Side-chain swaps in a nanobody against a DUF982 protein

A helical glutamate, met by arginines and a tyrosine from the starting nanobody, was the most distinctive residue of this site. The target was a DUF982 domain-containing protein from the Rhizobium/Agrobacterium group, possibly just one domain of it. Every structure and binding effect described here was predicted by computation, not measured.

Target: MESGTNGSNFNLIGWRSSNVTSSIKRVFRPLRFDREGNGCIFIGSVEDAIEFVADSWPVRAGEAYENALQACIDGINDRISPNAVRQILYSSATAAGLHVSE

Starting nanobody: DVQLVESGGGLVQAGGSLGLSCAASGTISDDYLWGWYRQAPGKQREMVATSLRGDIKIYADSAKGRFTISRDNAKNTVYLQMNSLKPEDTAVYYCNYLNRSPDHSSANYWGQGTQVTVSS

In silico complex, binder last:
Amino acid sequence: MESGTNGSNFNLIGWRSSNVTSSIKRVFRPLRFDREGNGCIFIGSVEDAIEFVADSWPVRAGEAYENALQACIDGINDRISPNAVRQILYSSATAAGLHVSE
Amino acid sequence: DVQLVESGGGLVQAGGSLGLSCAASGTISDDYLWGWYRQAPGKQREMVATSLRGDIKIYADSAKGRFTISRDNAKNTVYLQMNSLKPEDTAVYYCNYLNRSPDHSSANYWGQGTQVTVSS
Repeated sequence: MESGTNGSNFNLIGWRSSNVTSSIKRVFRPLRFDREGNGCIFIGSVEDAIEFVADSWPVRAGEAYENALQACIDGINDRISPNAVRQILYSSATAAGLHVSE
Repeated sequence: DVQLVESGGGLVQAGGSLGLSCAASGTISDDYLWGWYRQAPGKQREMVATSLRGDIKIYADSAKGRFTISRDNAKNTVYLQMNSLKPEDTAVYYCNYLNRSPDHSSANYWGQGTQVTVSS
């Protein structure tokens, strides 16, 4: 018979480490990105932003690209807020020549 | 329900090389970011290298050209090859796995860390 919260984390959720599933997405007020010939896309979370920067940046090199990726990583690790990620994403996308609007 | 086990840390002389590995227990089916962070005494934990879905690799400036991240999905293992090591690379290195569930939430999993010490 188990005795409560011990080291047997497979049967009991007694701590918040590897067994905690976060239902909170790191949301921010969406940014709209217009794509040549592909309509527009809305990015409203840090998690979606990482995928967008990794998959859709016009040149996957250079300062703007690396700043955008680093900001997203910092946001995932809760070093900066989702809104701070949004601000850096906006300025980096503008510097990279993307058509981004609020 | 992912547990991460790092190995490969140790003492190495400056200029040397060291390979870290991080094996994940359980199924890695919807991975997102999997990589390496480090924390030196008195400093904040910082990203060293990570990869998105095993494809896009992201390196800190301090690691570029010297460190290489790689992944073997069949073995549920991510590696960090560290070359040209410097004393400032001395830190505890942590494996980090971030999944992304279908509801778009995420959960961070951290290993216990492995000490890397680079002596002159």

Numbering runs sequentially along each chain and follows no antibody scheme. That glutamate was the target's Glu51, which shared an acidic stretch with Glu47, Asp48 and Asp55. The target's Ile50, Ala54, Leu69, Ile73 and Ile76 offered nonpolar surface. Each step made one swap in the running best and was judged against it.

1. Binder Ile58 to His replaced a CDR2 side chain that lay against the target's Leu69 and Ile73. The swap was computed to be favorable and was carried forward. Histidine kept that packing, extended it to target Gln70, and hydrogen-bonded to Gln70 and Glu66. A ring with polar nitrogens probably suited this border between greasy and polar surface.

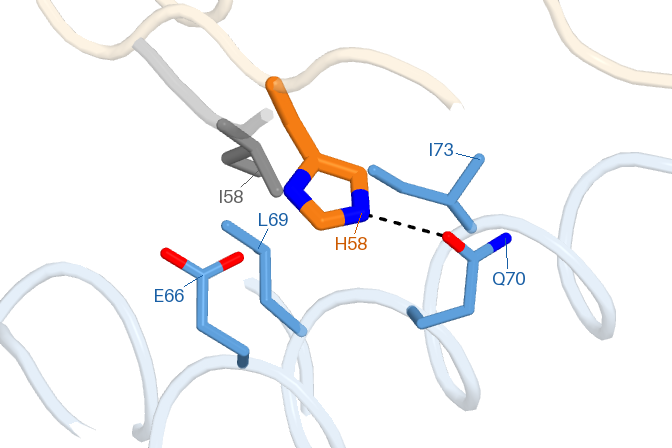
Binder Ile58 (old, gray) to His (new, orange), with target Glu66, Leu69, Gln70 and Ile73 in blue. Dashes in these pictures mark polar contacts in a single prediction; some don't hold up in repeat predictions, and the text doesn't count them.

2. Ile56, in the binder's CDR2, rested on target Ala54 and was swapped to Leu. The result was computed to be strongly unfavorable, and the swap was dropped. The complex could no longer be modelled with confidence, leaving no contacts to read. Since the residues are isomers, shape was the likely issue: leucine branches farther from the backbone.

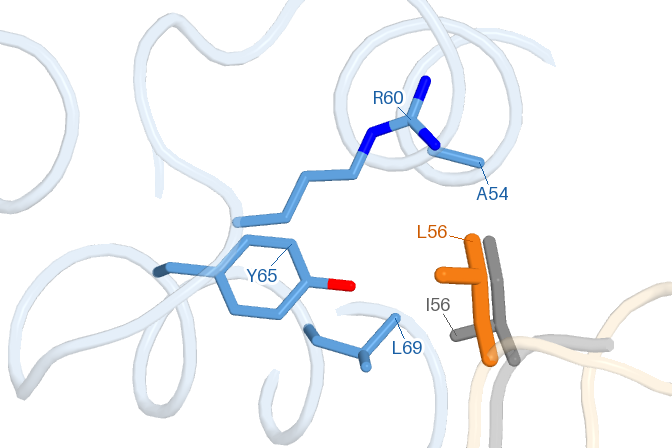
Binder Ile56 to Leu, with target Ala54, Arg60, Tyr65 and Leu69.

3. Binder Tyr32 to Ser removed a CDR1 ring that leaned on target Glu51 and hydrogen-bonded to it. This was computed to be highly unfavorable and was not kept. No reliable binding arrangement emerged. Serine retains a hydroxyl, but presumably lacked the reach and bulk to stand in for tyrosine.

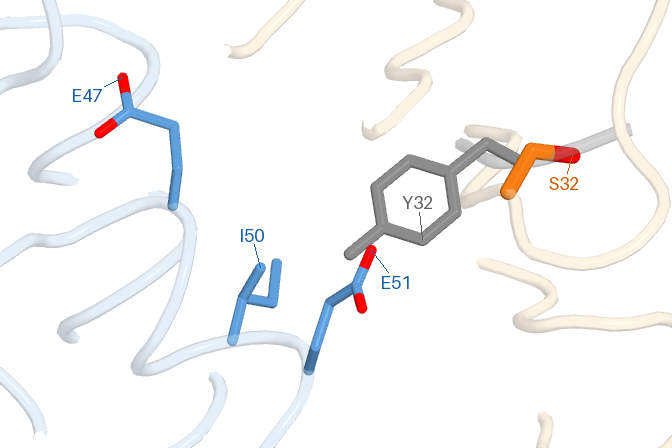
Binder Tyr32 to Ser, with target Glu47, Ile50 and Glu51.

4. In CDR3, binder Leu98 to Val shortened a side chain that touched target Ile76. Computed to be strongly favorable, this design became the running best. Valine still met Ile76, while binder Lys64 gained a salt bridge to target Glu66 and binder His58 lost its hydrogen bond there. Some CDR3 contacts with target Val20 and Thr21 also lapsed. The contacts hardly explained so large a gain, though a compact side chain may have let the surfaces seat better.

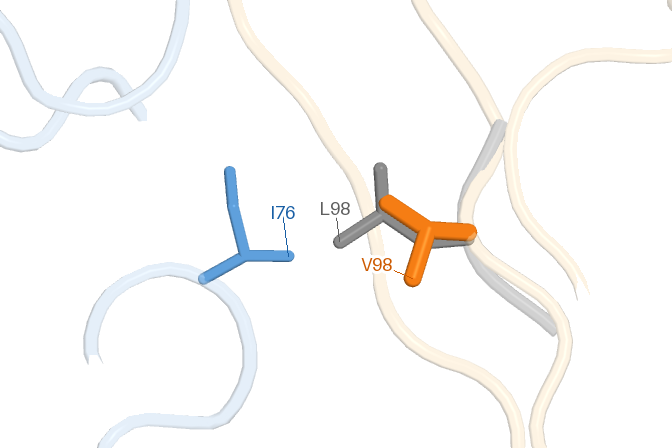
Binder Leu98 to Val, with target Ile76.

5. The binder's Thr50, a CDR2 residue set against target Ile73, was changed to His. The effect was computed to be unfavorable, so threonine stayed. Histidine still touched Ile73 and binder His58 regained its bond to target Glu66, but the salt bridges from binder Lys64 to Glu66 and from binder Arg100 to target Asp48 disappeared. The bulkier ring may have nudged the interface out of register.

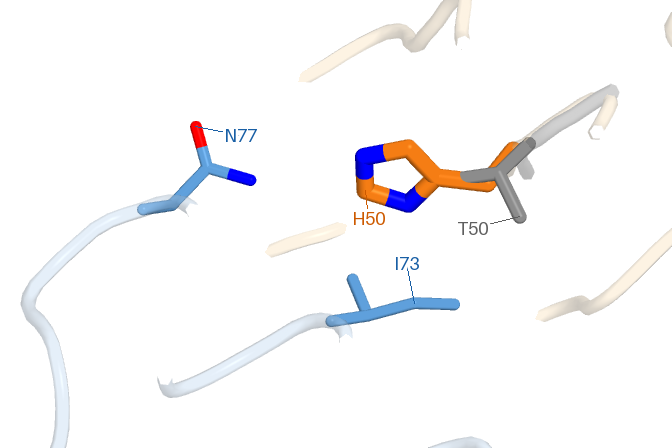
Binder Thr50 to His, with target Ile73 and Asn77.

6. Binder Asn108 to Asp put a charge in CDR3, where asparagine had hydrogen-bonded through its backbone to target Thr21 and through its side chain to the backbone of target Ile76. It was computed to be unfavorable and was discarded. Aspartate exchanged those bonds for a salt bridge with target Arg16, and binder Trp110 shifted from target Asn77 to Trp15. A carboxylate cannot donate a hydrogen bond to a backbone carbonyl, which probably cost more than the ion pair returned.

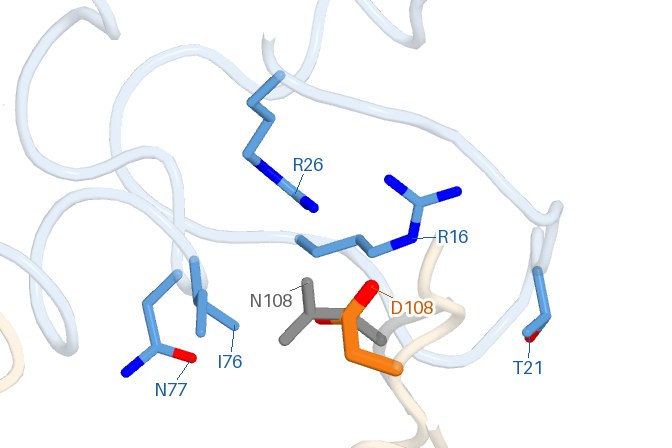
Binder Asn108 to Asp, with target Arg16, Thr21, Arg26, Ile76 and Asn77.

7. Leu33 of the binder's CDR1, which only grazed target Ile50 and Ile76, was swapped to Val. The change was computed to be about neutral, and the running best stood. Valine made no lasting contact with the target, suggesting that the leucine had contributed little.

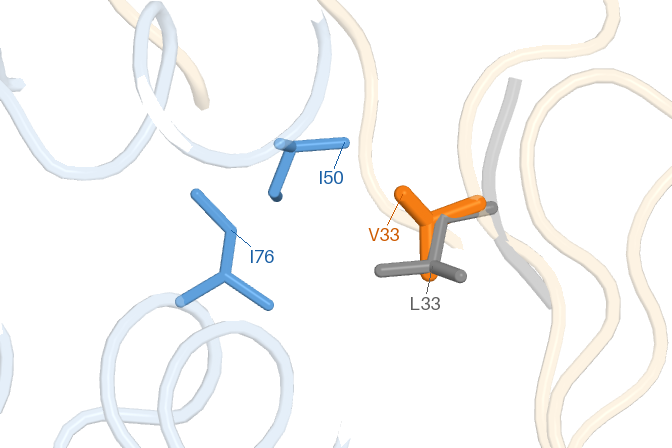
Binder Leu33 to Val, with target Ile50 and Ile76.

8. Binder Ser106 to Phe enlarged a CDR3 residue that paired backbones with target Ile24 and hydrogen-bonded to target Arg26 and Glu47. No real difference was computed, and serine remained. The ring lay against target Glu47, Ile50 and Ile76, and the backbone bonded to Arg26. Added nonpolar contact may have offset the lost polar bonds.

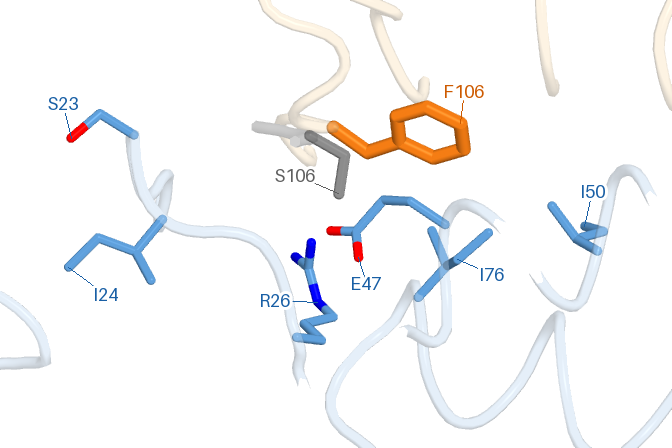
Binder Ser106 to Phe, with target Ile24, Arg26, Glu47, Ile50 and Ile76.

9. The binder's His104, in CDR3, hydrogen-bonded to target Asp48 and was replaced by Gln. This was computed to be neither favorable nor unfavorable and was not adopted. Glutamine rested against target Lys25 instead, so the bond to Asp48 seemed dispensable.

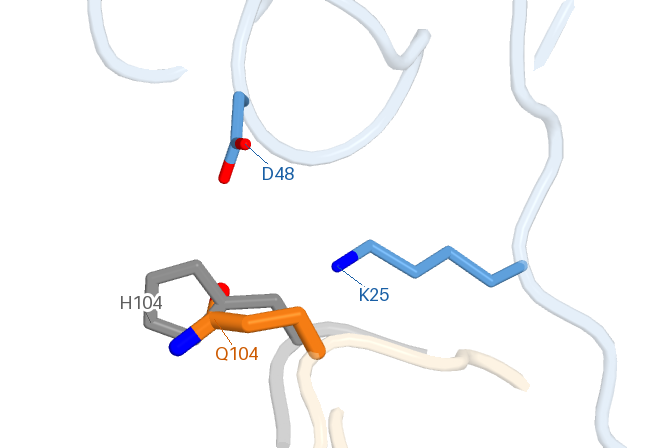
Binder His104 to Gln, with target Lys25 and Asp48.

10. Binder Val98 to Thr introduced a hydroxyl at the CDR3 contact with target Ile76. The computed outcome was essentially unchanged, and valine was retained. Threonine made the same contact. It shares valine's size and branching at the beta carbon, which the earlier leucine did not, so shape appeared to matter more than strict hydrophobicity.

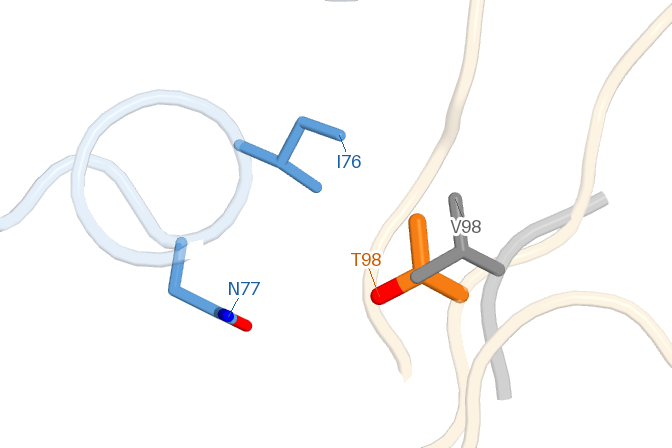
Binder Val98 to Thr, with target Ile76 and Asn77.

11. Ala107, in the binder's CDR3, sat against target Ser23 and was swapped to Leu. The swap was computed to be roughly neutral and was left behind. Leucine spread across target Val20, Ser22 and Ser23, but binder Asn108 lost its backbone bond to target Thr21, perhaps cancelling any benefit.

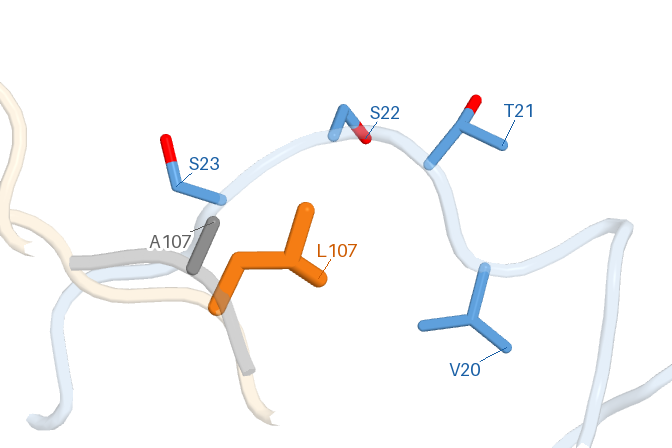
Binder Ala107 to Leu, with target Val20, Thr21, Ser22 and Ser23.

12. Binder His104 to Asp placed an acid where the CDR3 histidine had bonded to target Asp48. Predicted binding hardly moved, and histidine stayed. Aspartate lay close to the like charge of Asp48 but also touched target Lys25, whose positive charge may have eased the repulsion. Together with the glutamine result, this suggested a permissive position.

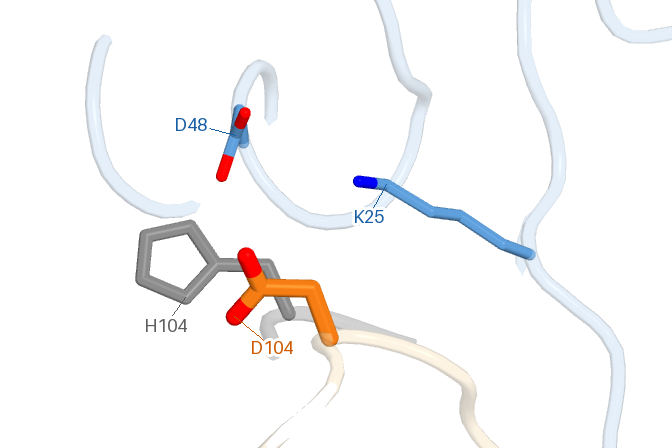
Binder His104 to Asp, with target Lys25 and Asp48.

13. At the end of CDR3, binder Tyr109 only brushed target Asn19 and Thr21, and it was changed to Gln. The effect was computed to be severely unfavorable, and the swap was rejected. Glutamine found no persistent partner, and binder Asn108 lost its backbone bond to Thr21. These small changes did not account for the size of the loss. The ring may have been supporting the conformation of CDR3.

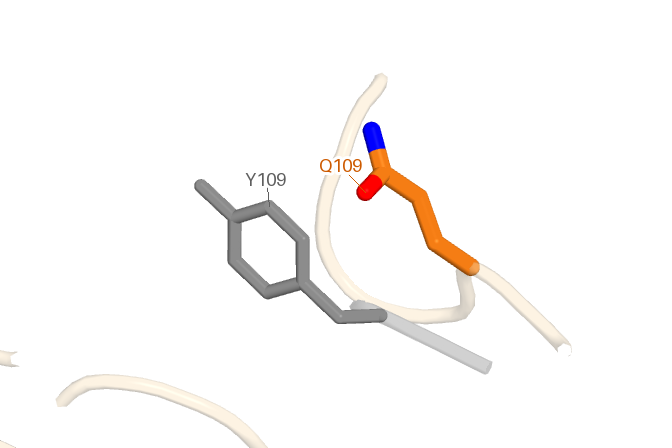
Binder Tyr109 to Gln, with the old binder laid onto the new pose and no target residue near enough to draw.

14. Binder Ile56 to Val trimmed the CDR2 contact with target Ala54. It was computed to make little difference, so isoleucine was kept. Valine still reached Ala54. With isoleucine and valine interchangeable and leucine heavily penalized, beta branching looked like the feature that counted.

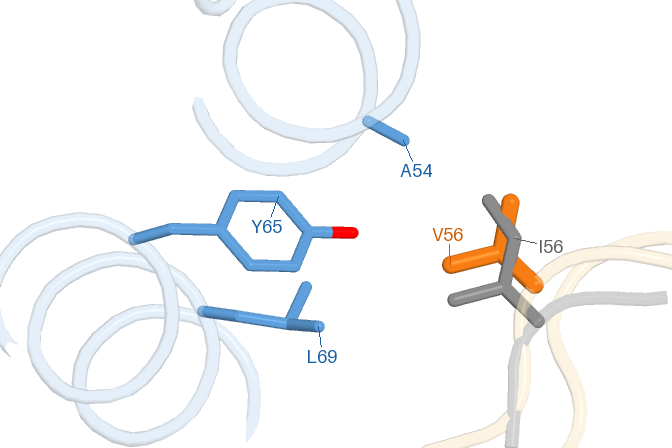
Binder Ile56 to Val, with target Ala54, Tyr65 and Leu69.

15. The binder's Ala107, lying against target Ser23 in CDR3, was swapped to Thr. The design was computed to be on a par with the running best and did not replace it. Threonine hydrogen-bonded to Ser23, but a surface bond competes with water and may yield little. Alanine, leucine and threonine were all accommodated here.

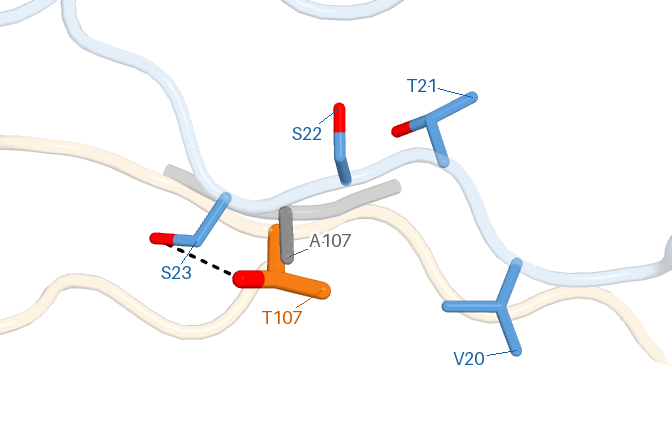
Binder Ala107 to Thr, with target Val20, Thr21, Ser22 and Ser23.

16. Binder Ser106 to Ala removed the CDR3 hydroxyl that bonded to target Arg26 and Glu47. Again the computed effect was about neutral, and the swap was not taken up. Alanine bonded to both residues through its backbone and touched target Ile76. Since phenylalanine was also tolerated, the main chain probably mattered more than the side chain.

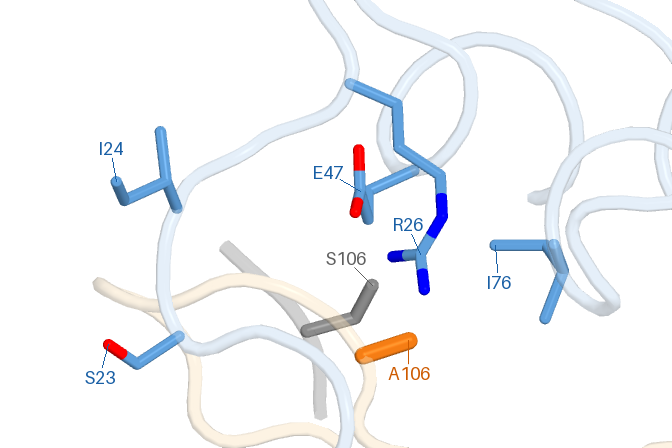
Binder Ser106 to Ala, with target Ile24, Arg26, Glu47 and Ile76.

17. Asp103, in the binder's CDR3, made a backbone hydrogen bond to target Lys25 and was changed to Asn. No clear gain or loss was computed, and aspartate remained. Asparagine only skimmed Lys25, while backbone pairing appeared from binder Asn108 and Trp110 to target Thr21 and Asn19, respectively. The charge seemed to add little.

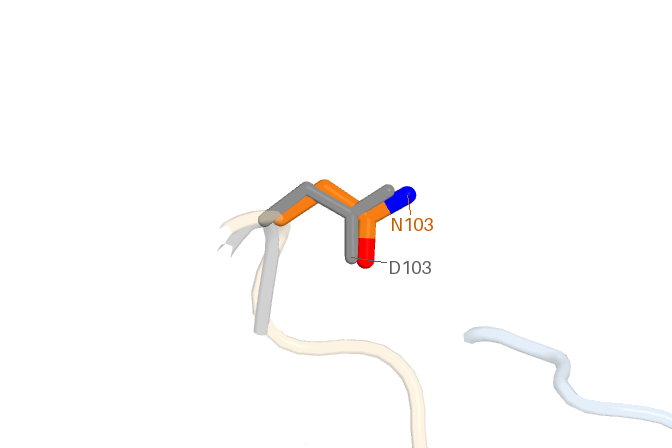
Binder Asp103 to Asn, with no target residue near enough to draw.

18. Binder Leu52 to Phe enlarged a CDR2 side chain that lay on target Ile50. This was computed to be favorable and gave a new running best. Phenylalanine covered both Ile50 and target Ala54, and binder Arg53 gained a salt bridge to target Glu51, although binder Tyr32 eased off that glutamate. Alanine's small side chain probably left room for a broad ring to lie along the helix.

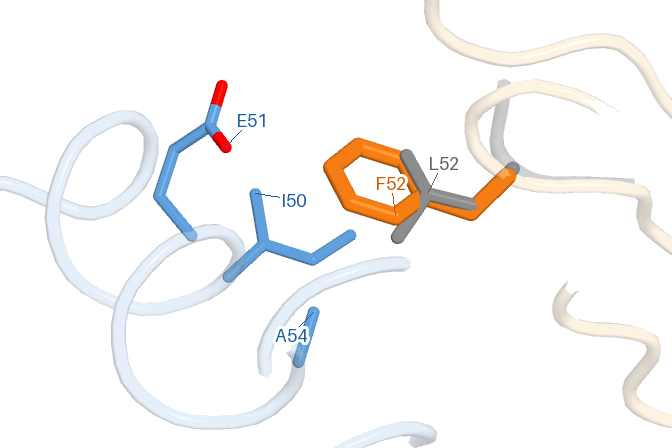
Binder Leu52 to Phe, with target Ile50, Glu51 and Ala54.

19. The binder's Tyr32, by now in only light contact with target Glu47, Ile50, Glu51 and Ile76, was swapped to Leu. The change was computed to be unfavorable, and tyrosine stayed. Leucine settled on Ile50 and Ile76, but binder Ser101 lost its hydrogen bond to target Ser23. Neither serine nor leucine had matched tyrosine in CDR1, suggesting that its ring helped organize the neighboring loops.

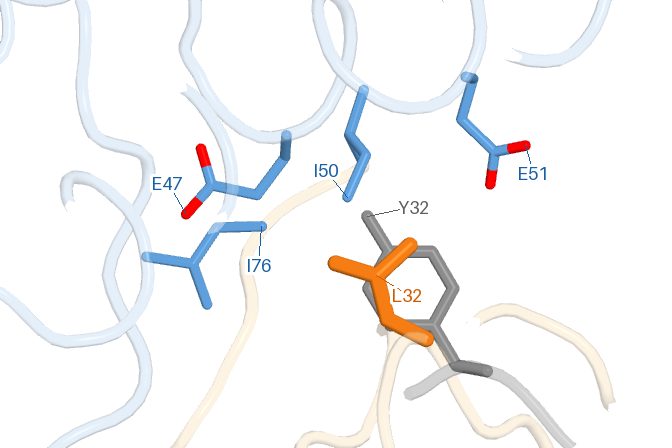
Binder Tyr32 to Leu, with target Glu47, Ile50, Glu51 and Ile76.

The best design overall came from step 18 and carried Ile58 to His, Leu98 to Val and Leu52 to Phe. It was computed to be far more favorable than the start, with a confidently modelled interface.

Final nanobody: DVQLVESGGGLVQAGGSLGLSCAASGTISDDYLWGWYRQAPGKQREMVATSFRGDIKHYADSAKGRFTISRDNAKNTVYLQMNSLKPEDTAVYYCNYVNRSPDHSSANYWGQGTQVTVSS

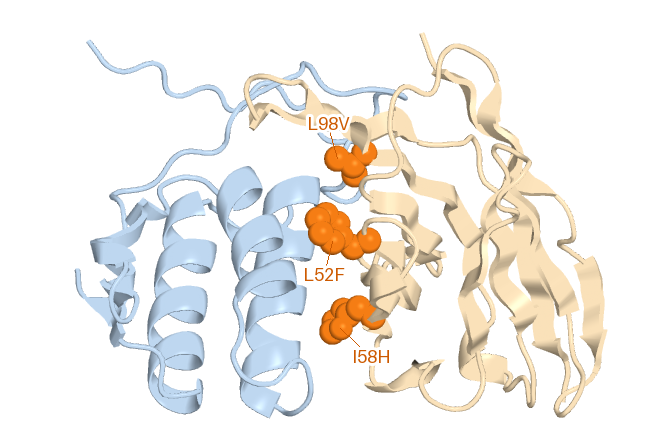
The final complex, with the target pale blue, the binder pale orange and the changed side chains as orange spheres.

The predictions favored close shape matching over the target's nonpolar helical surface. That meant a small beta-branched residue at binder position 98 against target Ile76, isoleucine or valine at 56 against Ala54, and phenylalanine at 52 across Ile50 and Ala54. At binder position 58, histidine suited the border where target Leu69 and Ile73 meet Glu66 and Gln70.

Around that core, the modelled interface used binder Arg53 and Arg100 against target Glu51, with Arg53 also reaching Asp55, and binder Tyr37, Asn96 and Asn108 to bond to target Asn77. CDR3 and the adjoining Trp110 followed the target's loop from Asn19 to Arg26, often through backbone bonds. Binder positions 103, 104, 106 and 107 tolerated every swap tried, but none was rewarded.

The predictions argued against leucine at binder positions 56 and 98, histidine's bulk at 50, and an acid at 108. They also favored keeping the binder's Tyr32 and Tyr109, both costly to replace even when they made only slight contact with the target.